Side-chain replacements in a minibinder directed at a Burkholderiales isochorismatase-like protein

Target sequence: MSKISTDKLEPSKTVLLLVDFINPLNFDGAEQIAPSALEAARQTAALRGRLAQQGVRTIYANDNYGRWTSDFKELCKHCAALRGVPGKMAKLLAPTRQDFTLLKARHSAFYGTPLNILLEQLRCKRLIVTGIAADSCVLFSAMDAYLRGYSIWVPPDCIASETEQARDMALAQMARVLKADIRPSDRLKRRDL

Starting binder sequence: MEKRNLSESQKAALAYKFQFLRSKGFSLEEIEKYFRQIFEEANISKEVLEILAEDVEKILEIAGEKGNFTEEDIELLKRLYEKIM

The two are predicted to dock like this:
């Protein structure tokens, strides 16, 4: 009998990380972030498409929102059926067959997840960190990535917070403390990958 | 396997992680869990917490930062080191 085959993991020196874009937006204050979150999702979808053409792998690191008996595919179906921004984001950023998907239960994409193991198997050196919120789960994840030795790129047009001021403050902190590259997503050059 | 040596910028990032978690209302017990996890998985020496507790402002300055660590922040860093050791 043959063994269950494993995925063949070609190296991906740069990896695109999507944090919490599959999101029901059903918490207090969600209405403030919804317009900018949708715009960030649109820019991230465009970026993912360009990066995939260059062999860059995508990882979703998405909160399970307390749904311990569900999986990521079910979360995607649930959100895509919602009206408004949650449905639109889930449709824009529906995972492809080539995307990796992880559920998290805390702010950082690294906390209690196998993200570090997967990144090591991909021989990743750089993370492009995208998602919501810039001053929360994105920042937590970027801090952990940097402490683990990854270089960080955080495109401002691919993250969102309740206000532009909160986003900009988080970006300034990531650029200053984490040495993050904060060029917009359309400044991608093949040499940077 | 030897522990990773953090750059001065990474030490500053660790200090910012501590302060950020405090600003979000995390308890010392919660912060301890976050720090234990990354120390183990990233193979970071716990001694870095002692270094931070002794002179976090100097570490931030070397990294090009000026942090406003309060006396309470420094005391909590010392308590965190004691808990993790």
């Amino acid at each position: 009998m043959s063994k269950i085959s494993t995925d063949k993991l070609e190296p991906s020196k740069t990896v695109l990380l999507l944090v919490d874009f599959i999101n029901p937006l059903n918490f207090d204050g969600a209405e403030q972030i919804a317009p900018s979150a949708l715009e960030a999702a649109r820019q991230t979808a465009a970026l993912r498409g360009r990066l995939a053409q260059q062999g860059v792998r995508t990882i979703y690191a998405n909160d399970n929102y307390g749904r311990w008996t569900s999986d990521f595919k079910e979360l995607c179906k649930h959100c895509a059926a919602l009206r408004g921004v949650p449905g639109k984001m889930a449709k824009l950023l529906a995972p492809t067959r080539q995307d990796f998907t992880l559920l998290k239960a805390r702010h950082s994409a690294f906390y209690g997840t196998p993200l570090n193991i997967l990144l090591e198997q991909l021989r990743c050196k750089r993370l492009i960190v995208t998602g919501i919120a810039a001053d929360s789960c994105v920042l937590f994840s970027a801090m952990d990535a940097y402490l683990r030795g990854y270089s960080i790129w955080v495109p401002p047009d691919c993250i969102a917070s309740e206000t532009e001021q909160a986003r900009d403050m988080a970006l300034a902190q990531m650029a200053r403390v984490l040495k993050a590259d904060i060029r917009p997503s359309d400044r991608l050059k093949r040499r940077d990958l | 396997m030897e522990k990773r040596n953090l750059s001065e910028s990474q030490k500053a990032a660790l200090a910012y992680k501590f302060q950020f978690l405090r600003s979000k209302g995390f308890s010392l017990e919660e912060i301890e869990k976050y720090f234990r996890q990354i120390f183990e998985e990233a193979n970071i020496s716990k001694e870095v917490l002692e270094i931070l507790a002794e002179d976090v402002e100097k570490i931030l300055e070397i990294a090009g930062e000026k942090g406003n660590f309060t006396e309470e922040d420094i005391e909590l860093l010392k308590r965190l080191y004691e808990k993790i050791m």

The target was an isochorismatase-like domain-containing protein from Burkholderiales, and the binder was an 85-residue minibinder. The site comprised a largely hydrophobic helical surface (Leu139, Phe140, Met143, Asp144, Tyr146, Leu147 and Arg148), flanked by a loop bearing Arg106, His107 and Tyr111 and a helix bearing Arg176 and Val177. The binder covered it with its first two helices and nearby loops.

All structures and effects described here were computed from models of the interface, and none was measured. Each variant was made from, and compared with, the best design up to that point, called the template. Replacements always refer to the binder.

The variant combining R4M, Y16N, Q37R and E65R underperformed the starting design by a wide margin in silico. It yielded no reliable model of the complex. In the template, binder Arg4 and Gln37 hydrogen-bonded to the target backbone, while Tyr16 and Glu65 held target Arg176 through a hydrogen bond and a salt bridge. E65R may have turned that attraction into repulsion, but its effect could not be separated from the others.

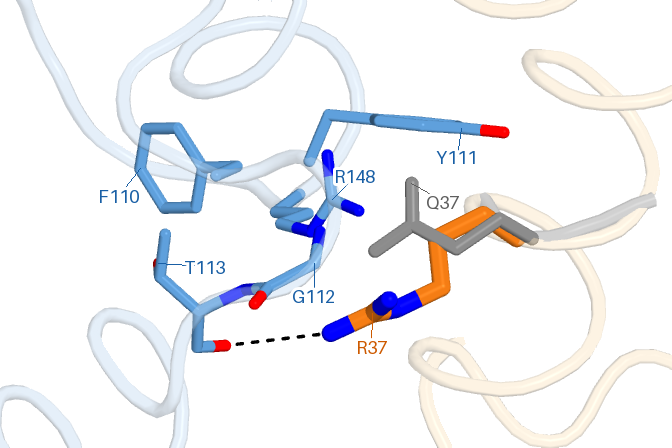
Q37R beside target Phe110, Tyr111 and Gly112, with the old side chain in gray, the new one in orange and target residues in blue. Here and below, any dashes link polar atoms that lie close in one sampled model; the text goes by what most predictions agree on, which may be fewer bonds.

With L14V, F20M, E41R and I44V, the design came out far behind in the prediction. Again the binder could not be placed with confidence. Its Leu14 and Phe20, in the first helix, had covered hydrophobic target residues, Glu41 had paired with target Arg148, and Ile44 had only grazed the site. Poorer packing and a reversed charge were both plausible causes.

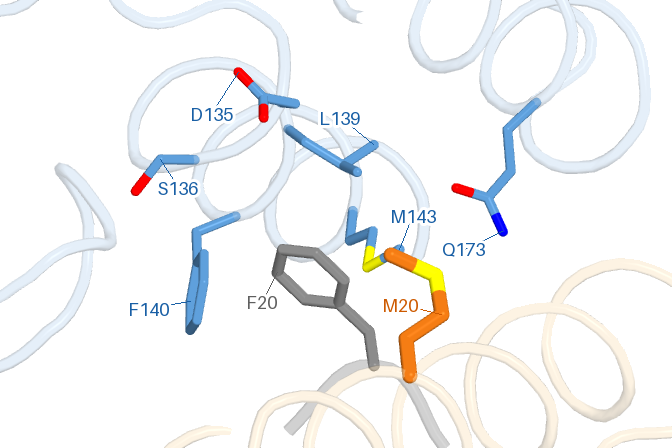
F20M near target Leu139, Phe140 and Met143, with the variant superimposed on the template's pose.

Q10W with E65D underperformed in silico. Binder Trp10 lay against target Tyr146 and Leu147, and its hydrogen bond went to the backbone of Leu147, whereas that of Gln10 had gone to Tyr146. The shorter Asp65 kept the salt bridge to target Arg176 but no longer packed against it. Binder Gln37 also lost its hold on the target loop, so the losses may have outweighed the added hydrophobic contact.

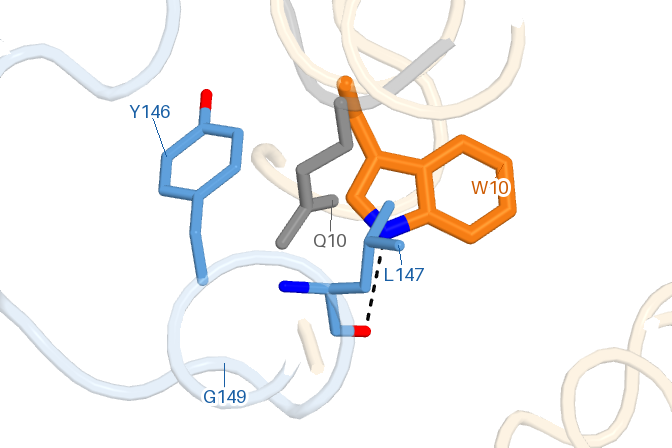
Q10W with target Tyr146, Leu147 and Gly149.

The pair R4K and A13L fell far behind the template in the prediction. No dependable pose emerged. Binder Ala13, in the first helix, had rested directly on target Tyr146, where leucine may have been too bulky. Lysine at loop position 4 preserved the charge but may not have reproduced arginine's hydrogen bond to the backbone of target Leu147.

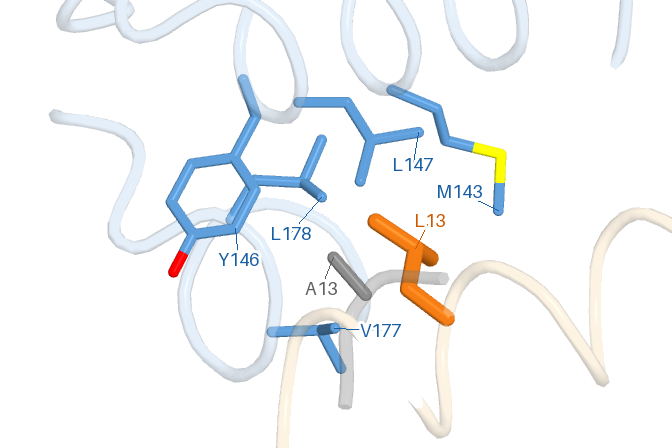
A13L among target Met143, Tyr146, Leu147 and Val177.

A variant carrying Y16T and E41D came out behind in the prediction. Binder Thr16 still touched target Val177 but lacked the hydrogen bond that tyrosine had made to Arg176. Asp41, in the second helix, retained the salt bridge to target Arg148 and added packing there and on Asn116. Elsewhere, binder Ser9 and Lys17 gained hydrogen bonds, while Phe26 left target His107. These mixed changes did not clearly explain the result.

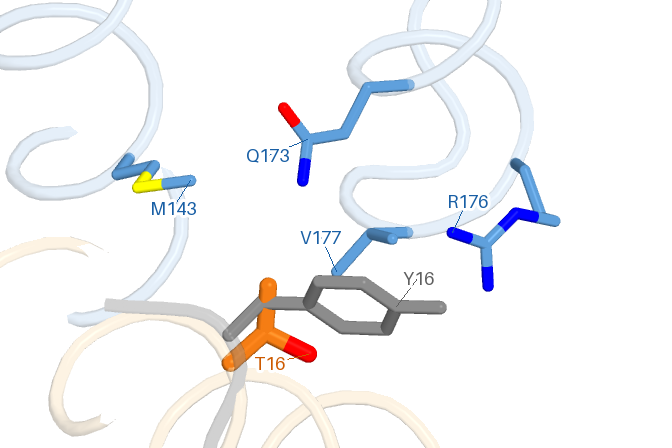
Y16T near target Gln173, Arg176 and Val177.

K17Q together with E41N underperformed severely in silico. These neutral amides removed the salt bridges from binder position 17 to target Asp144 and from position 41 to target Arg148, although the backbone of Asn41 hydrogen-bonded to that arginine. Binder Phe20 also lost target Met143, and Phe26 lost His107 and Phe140. The charge pairs therefore appeared to help seat the neighboring hydrophobic residues.

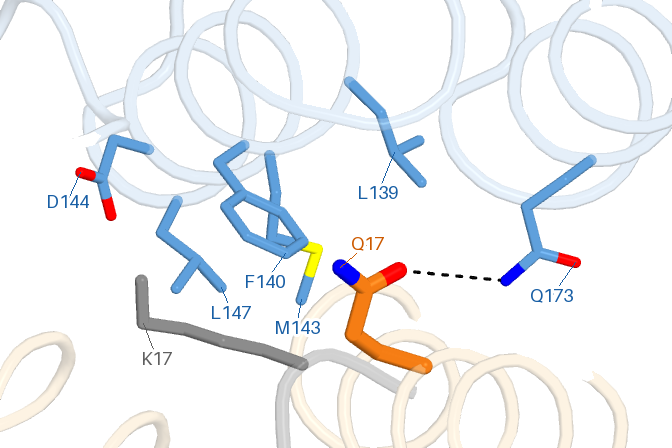
K17Q with target Phe140, Met143, Asp144 and Leu147.

Combining K17M, I38K, A42G and L76I left the design far behind in the prediction. Its placement on the target was uncertain. Methionine could not replace the salt bridge of binder Lys17, and Lys38 put a charge where isoleucine had touched target Asp144 and Leu147. Glycine removed the methyl group that met target Arg148 and may have loosened the second helix. Binder Leu76 had made no consistent contact with the target.

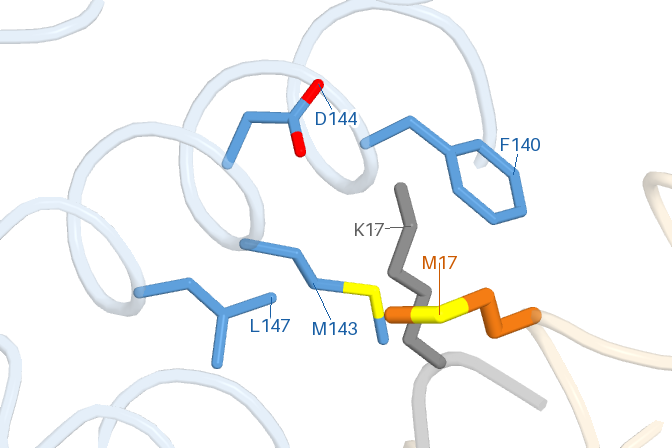
K17M beside target Met143, Asp144 and Leu147.

Y34R with I38L outperformed the template in silico. Both positions lay in the binder's second helix. Leu38 kept the contact with target Leu147 and packed against Arg148 in place of Asp144, perhaps a better fit for a nonpolar side chain. Arg34 still rested on target Tyr111, although it brought a positive charge close to Arg106. Binder Ser9 gained a hydrogen bond to target Tyr146, and Lys17 shifted its packing from Met143 to Leu147. Neither replacement was tested alone, and both were carried into the new template.

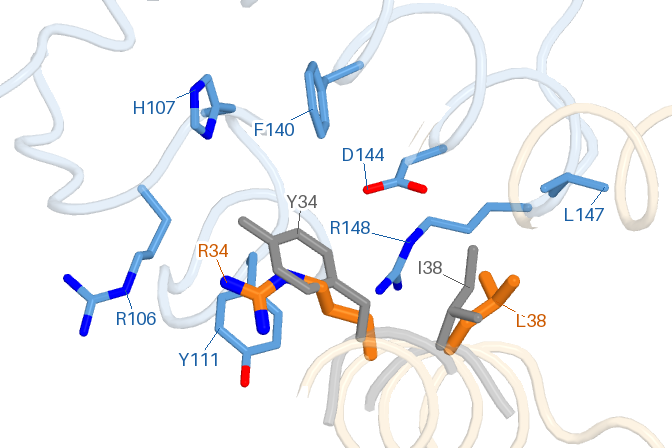
I38L and Y34R with target Arg106, Tyr111, Asp144, Leu147 and Arg148.

The set A13F, L21W, F26N and N68W underperformed this template by a large margin in silico. The complex could not be modelled reliably. Large rings at binder positions 13 and 21 may have crowded target Tyr146 and Phe140, while Asn26 removed the ring that had covered target His107 and Phe140. Binder Asn68 had been peripheral.

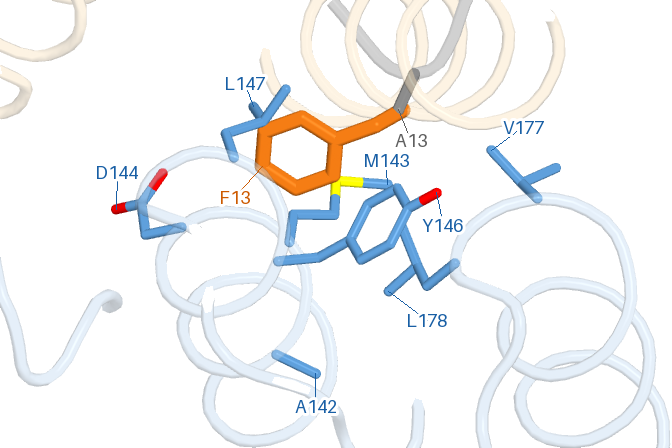
A13F near target Met143, Tyr146 and Leu147, with the variant superimposed on the template's pose.

Q10R and F20Y together came out well behind in the prediction, by a large margin. Binder Arg10 kept the contacts with target Tyr146 and extended to Gly149. Tyr20 preserved the packing on target Leu139, Phe140 and Met143 and added a hydrogen bond to the backbone of Asp135. However, binder Arg4 lost its hydrogen bond and Lys24 left target Phe140. Burying a hydroxyl group may have been costly, but the contacts alone did not account for so large a drop.

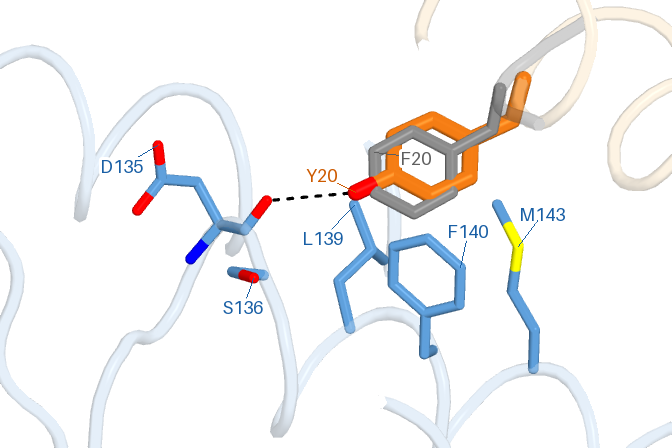
F20Y with target Asp135, Leu139, Phe140 and Met143.

The variant with L38V and N68D underperformed greatly in silico. The shorter binder Val38 reached target Leu147 but not Arg148, and Asp68, like the asparagine before it, only brushed target Arg176. Binder Arg4, Tyr16 and Lys24 also lost contacts. Underfilling at position 38 was a plausible explanation, though a cost from the added charge could not be excluded.

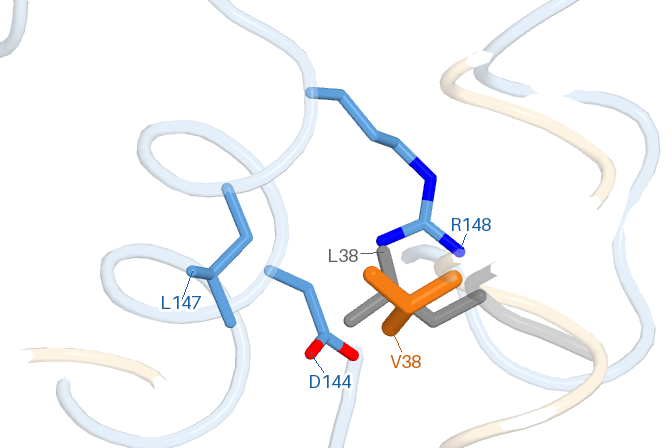
L38V beside target Asp144, Leu147 and Arg148.

With A13R, R34H, Q37N and E65K, the binder finished far behind in the prediction. It had no trustworthy pose. As in the earlier variants that enlarged binder Ala13, crowding against target Tyr146 was a possible cause. In addition, Lys65 reversed the charge facing target Arg176, and the shorter His34 and Asn37 may have fitted the loop around target Tyr111 differently.

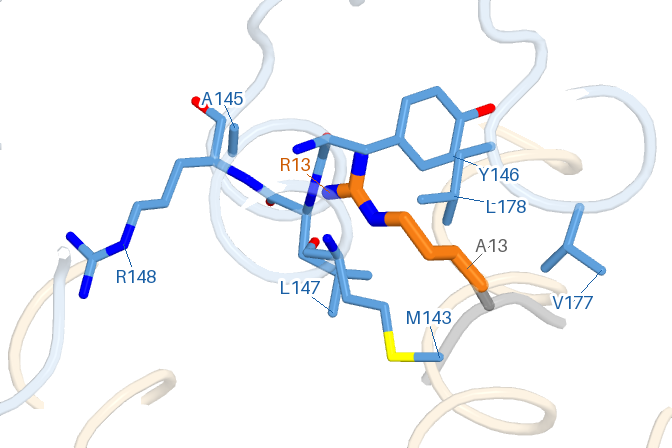
A13R near target Tyr146, Leu147 and Val177, with the variant superimposed on the template's pose.

The combination of E8L, K24M, F26Y and R34S came out ahead in the prediction. Tyr26, in the loop between the binder's first two helices, traded contact with target Phe140 for Arg106 and hydrogen-bonded to both the side chain and the backbone of His107. Met24 covered target His107 as well as Phe140, which probably suited these rings better than a charged lysine. Ser34 maintained contact with target Tyr111 without placing a like charge near Arg106, and Leu8 made no consistent contact.

Packing by binder Ala13, Lys17 and Phe20 also broadened, although Gln10 and Tyr16 lost hydrogen bonds and Arg4 left target Arg148. The gain could not be assigned to any one replacement, and all four entered the template.

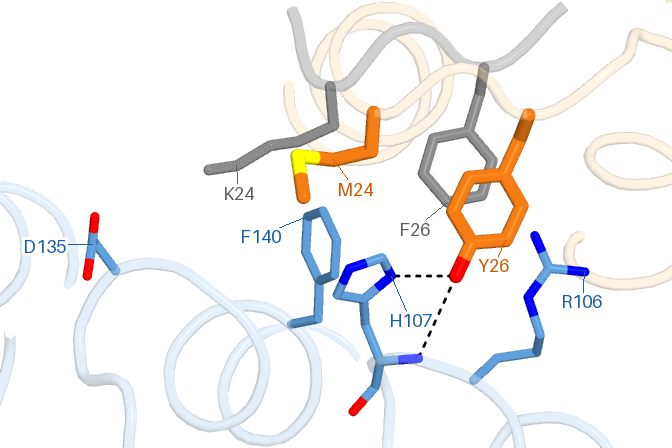
F26Y and K24M with target Arg106, His107 and Phe140.

L14Q, Y16I, Y26D and E30M jointly underperformed the updated template by a wide margin in silico. No confident model of the complex was obtained. Binder Gln14 put a polar group where leucine had met target Leu147, and Ile16 reduced the side chain facing Val177. Asp26 removed the tyrosine that had engaged target His107, while Met30 could not form the salt bridge that Glu30 had made with target Arg106. Any of these could have contributed.

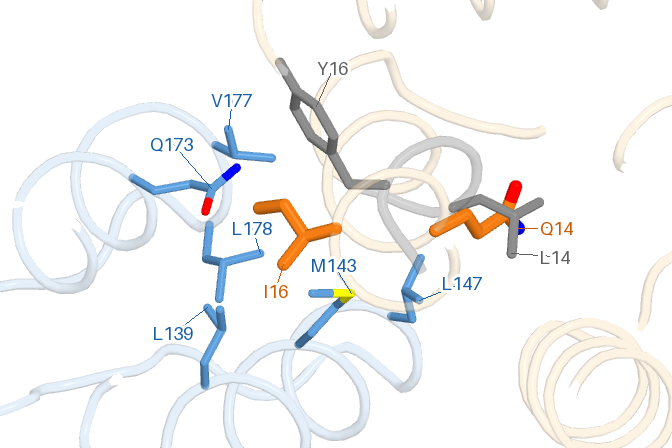
Y16I and L14Q near target Met143, Leu147 and Val177, with the variant superimposed on the template's pose.

A variant bearing S9N, Y26I, L38I and E65K came out behind in the prediction. Binder Asn9 hydrogen-bonded to target Tyr146 and the backbone of Val177, whereas serine had bonded to Lys179. Ile38 kept the contacts of leucine and added target Asp144. However, Ile26 scarcely reached target His107, and Lys65 no longer engaged Arg176. Losing these polar interactions at the edges of the site probably outweighed the gains.

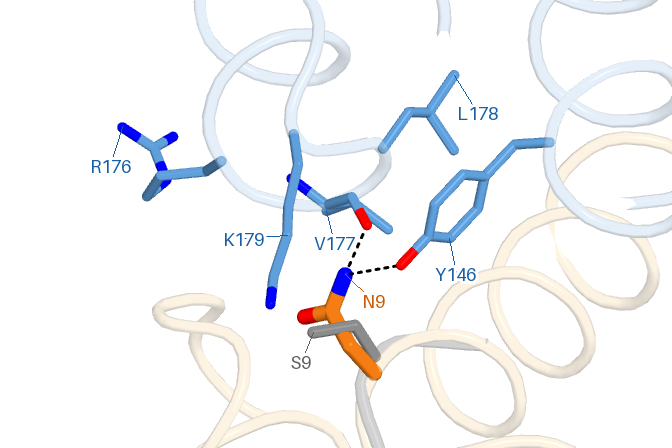
S9N with target Tyr146, Val177 and Lys179.

The best design overall carried E8L, K24M, F26Y, Y34S and I38L relative to the start. It far outperformed the starting design in silico, and its interface was predicted with confidence.

Final binder sequence: MEKRNLSLSQKAALAYKFQFLRSMGYSLEEIEKSFRQLFEEANISKEVLEILAEDVEKILEIAGEKGNFTEEDIELLKRLYEKIM

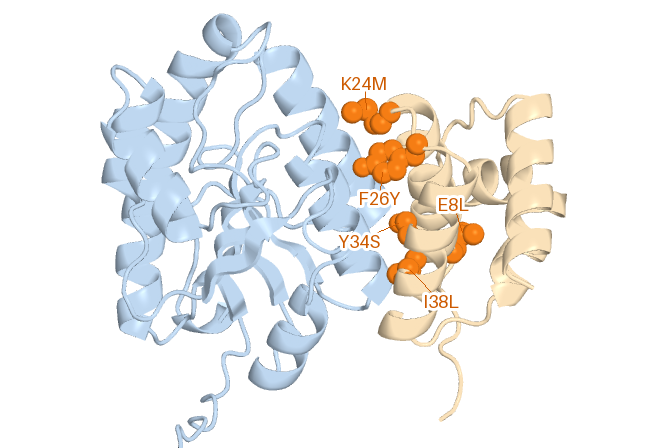
The final complex, with the target in pale blue, the binder in pale orange and the side chains that differ from the start as orange spheres.

Because every variant combined replacements, the preferences at single positions remained inferences. The predictions favored a hydrophobic center, with binder Phe20 on target Leu139, Phe140 and Met143, Leu14 and Leu38 on Leu147, and a small Ala13 against Tyr146. Around it they favored complementary charges: binder Lys17 opposite target Asp144, and glutamates at 30, 41 and 65 opposite Arg106, Arg148 and Arg176. At target His107 they favored binder Met24 beside Tyr26, which offered both a ring and hydrogen bonding, while a small neutral serine sufficed at position 34.

The predictions disfavored variants that enlarged binder position 13, altered Phe20, shortened or charged position 38, or removed the ring at 26. Those that neutralized or reversed the charge at 17, 30, 41 or 65 also came out behind, as did those that shortened Glu41 or Glu65 to aspartate.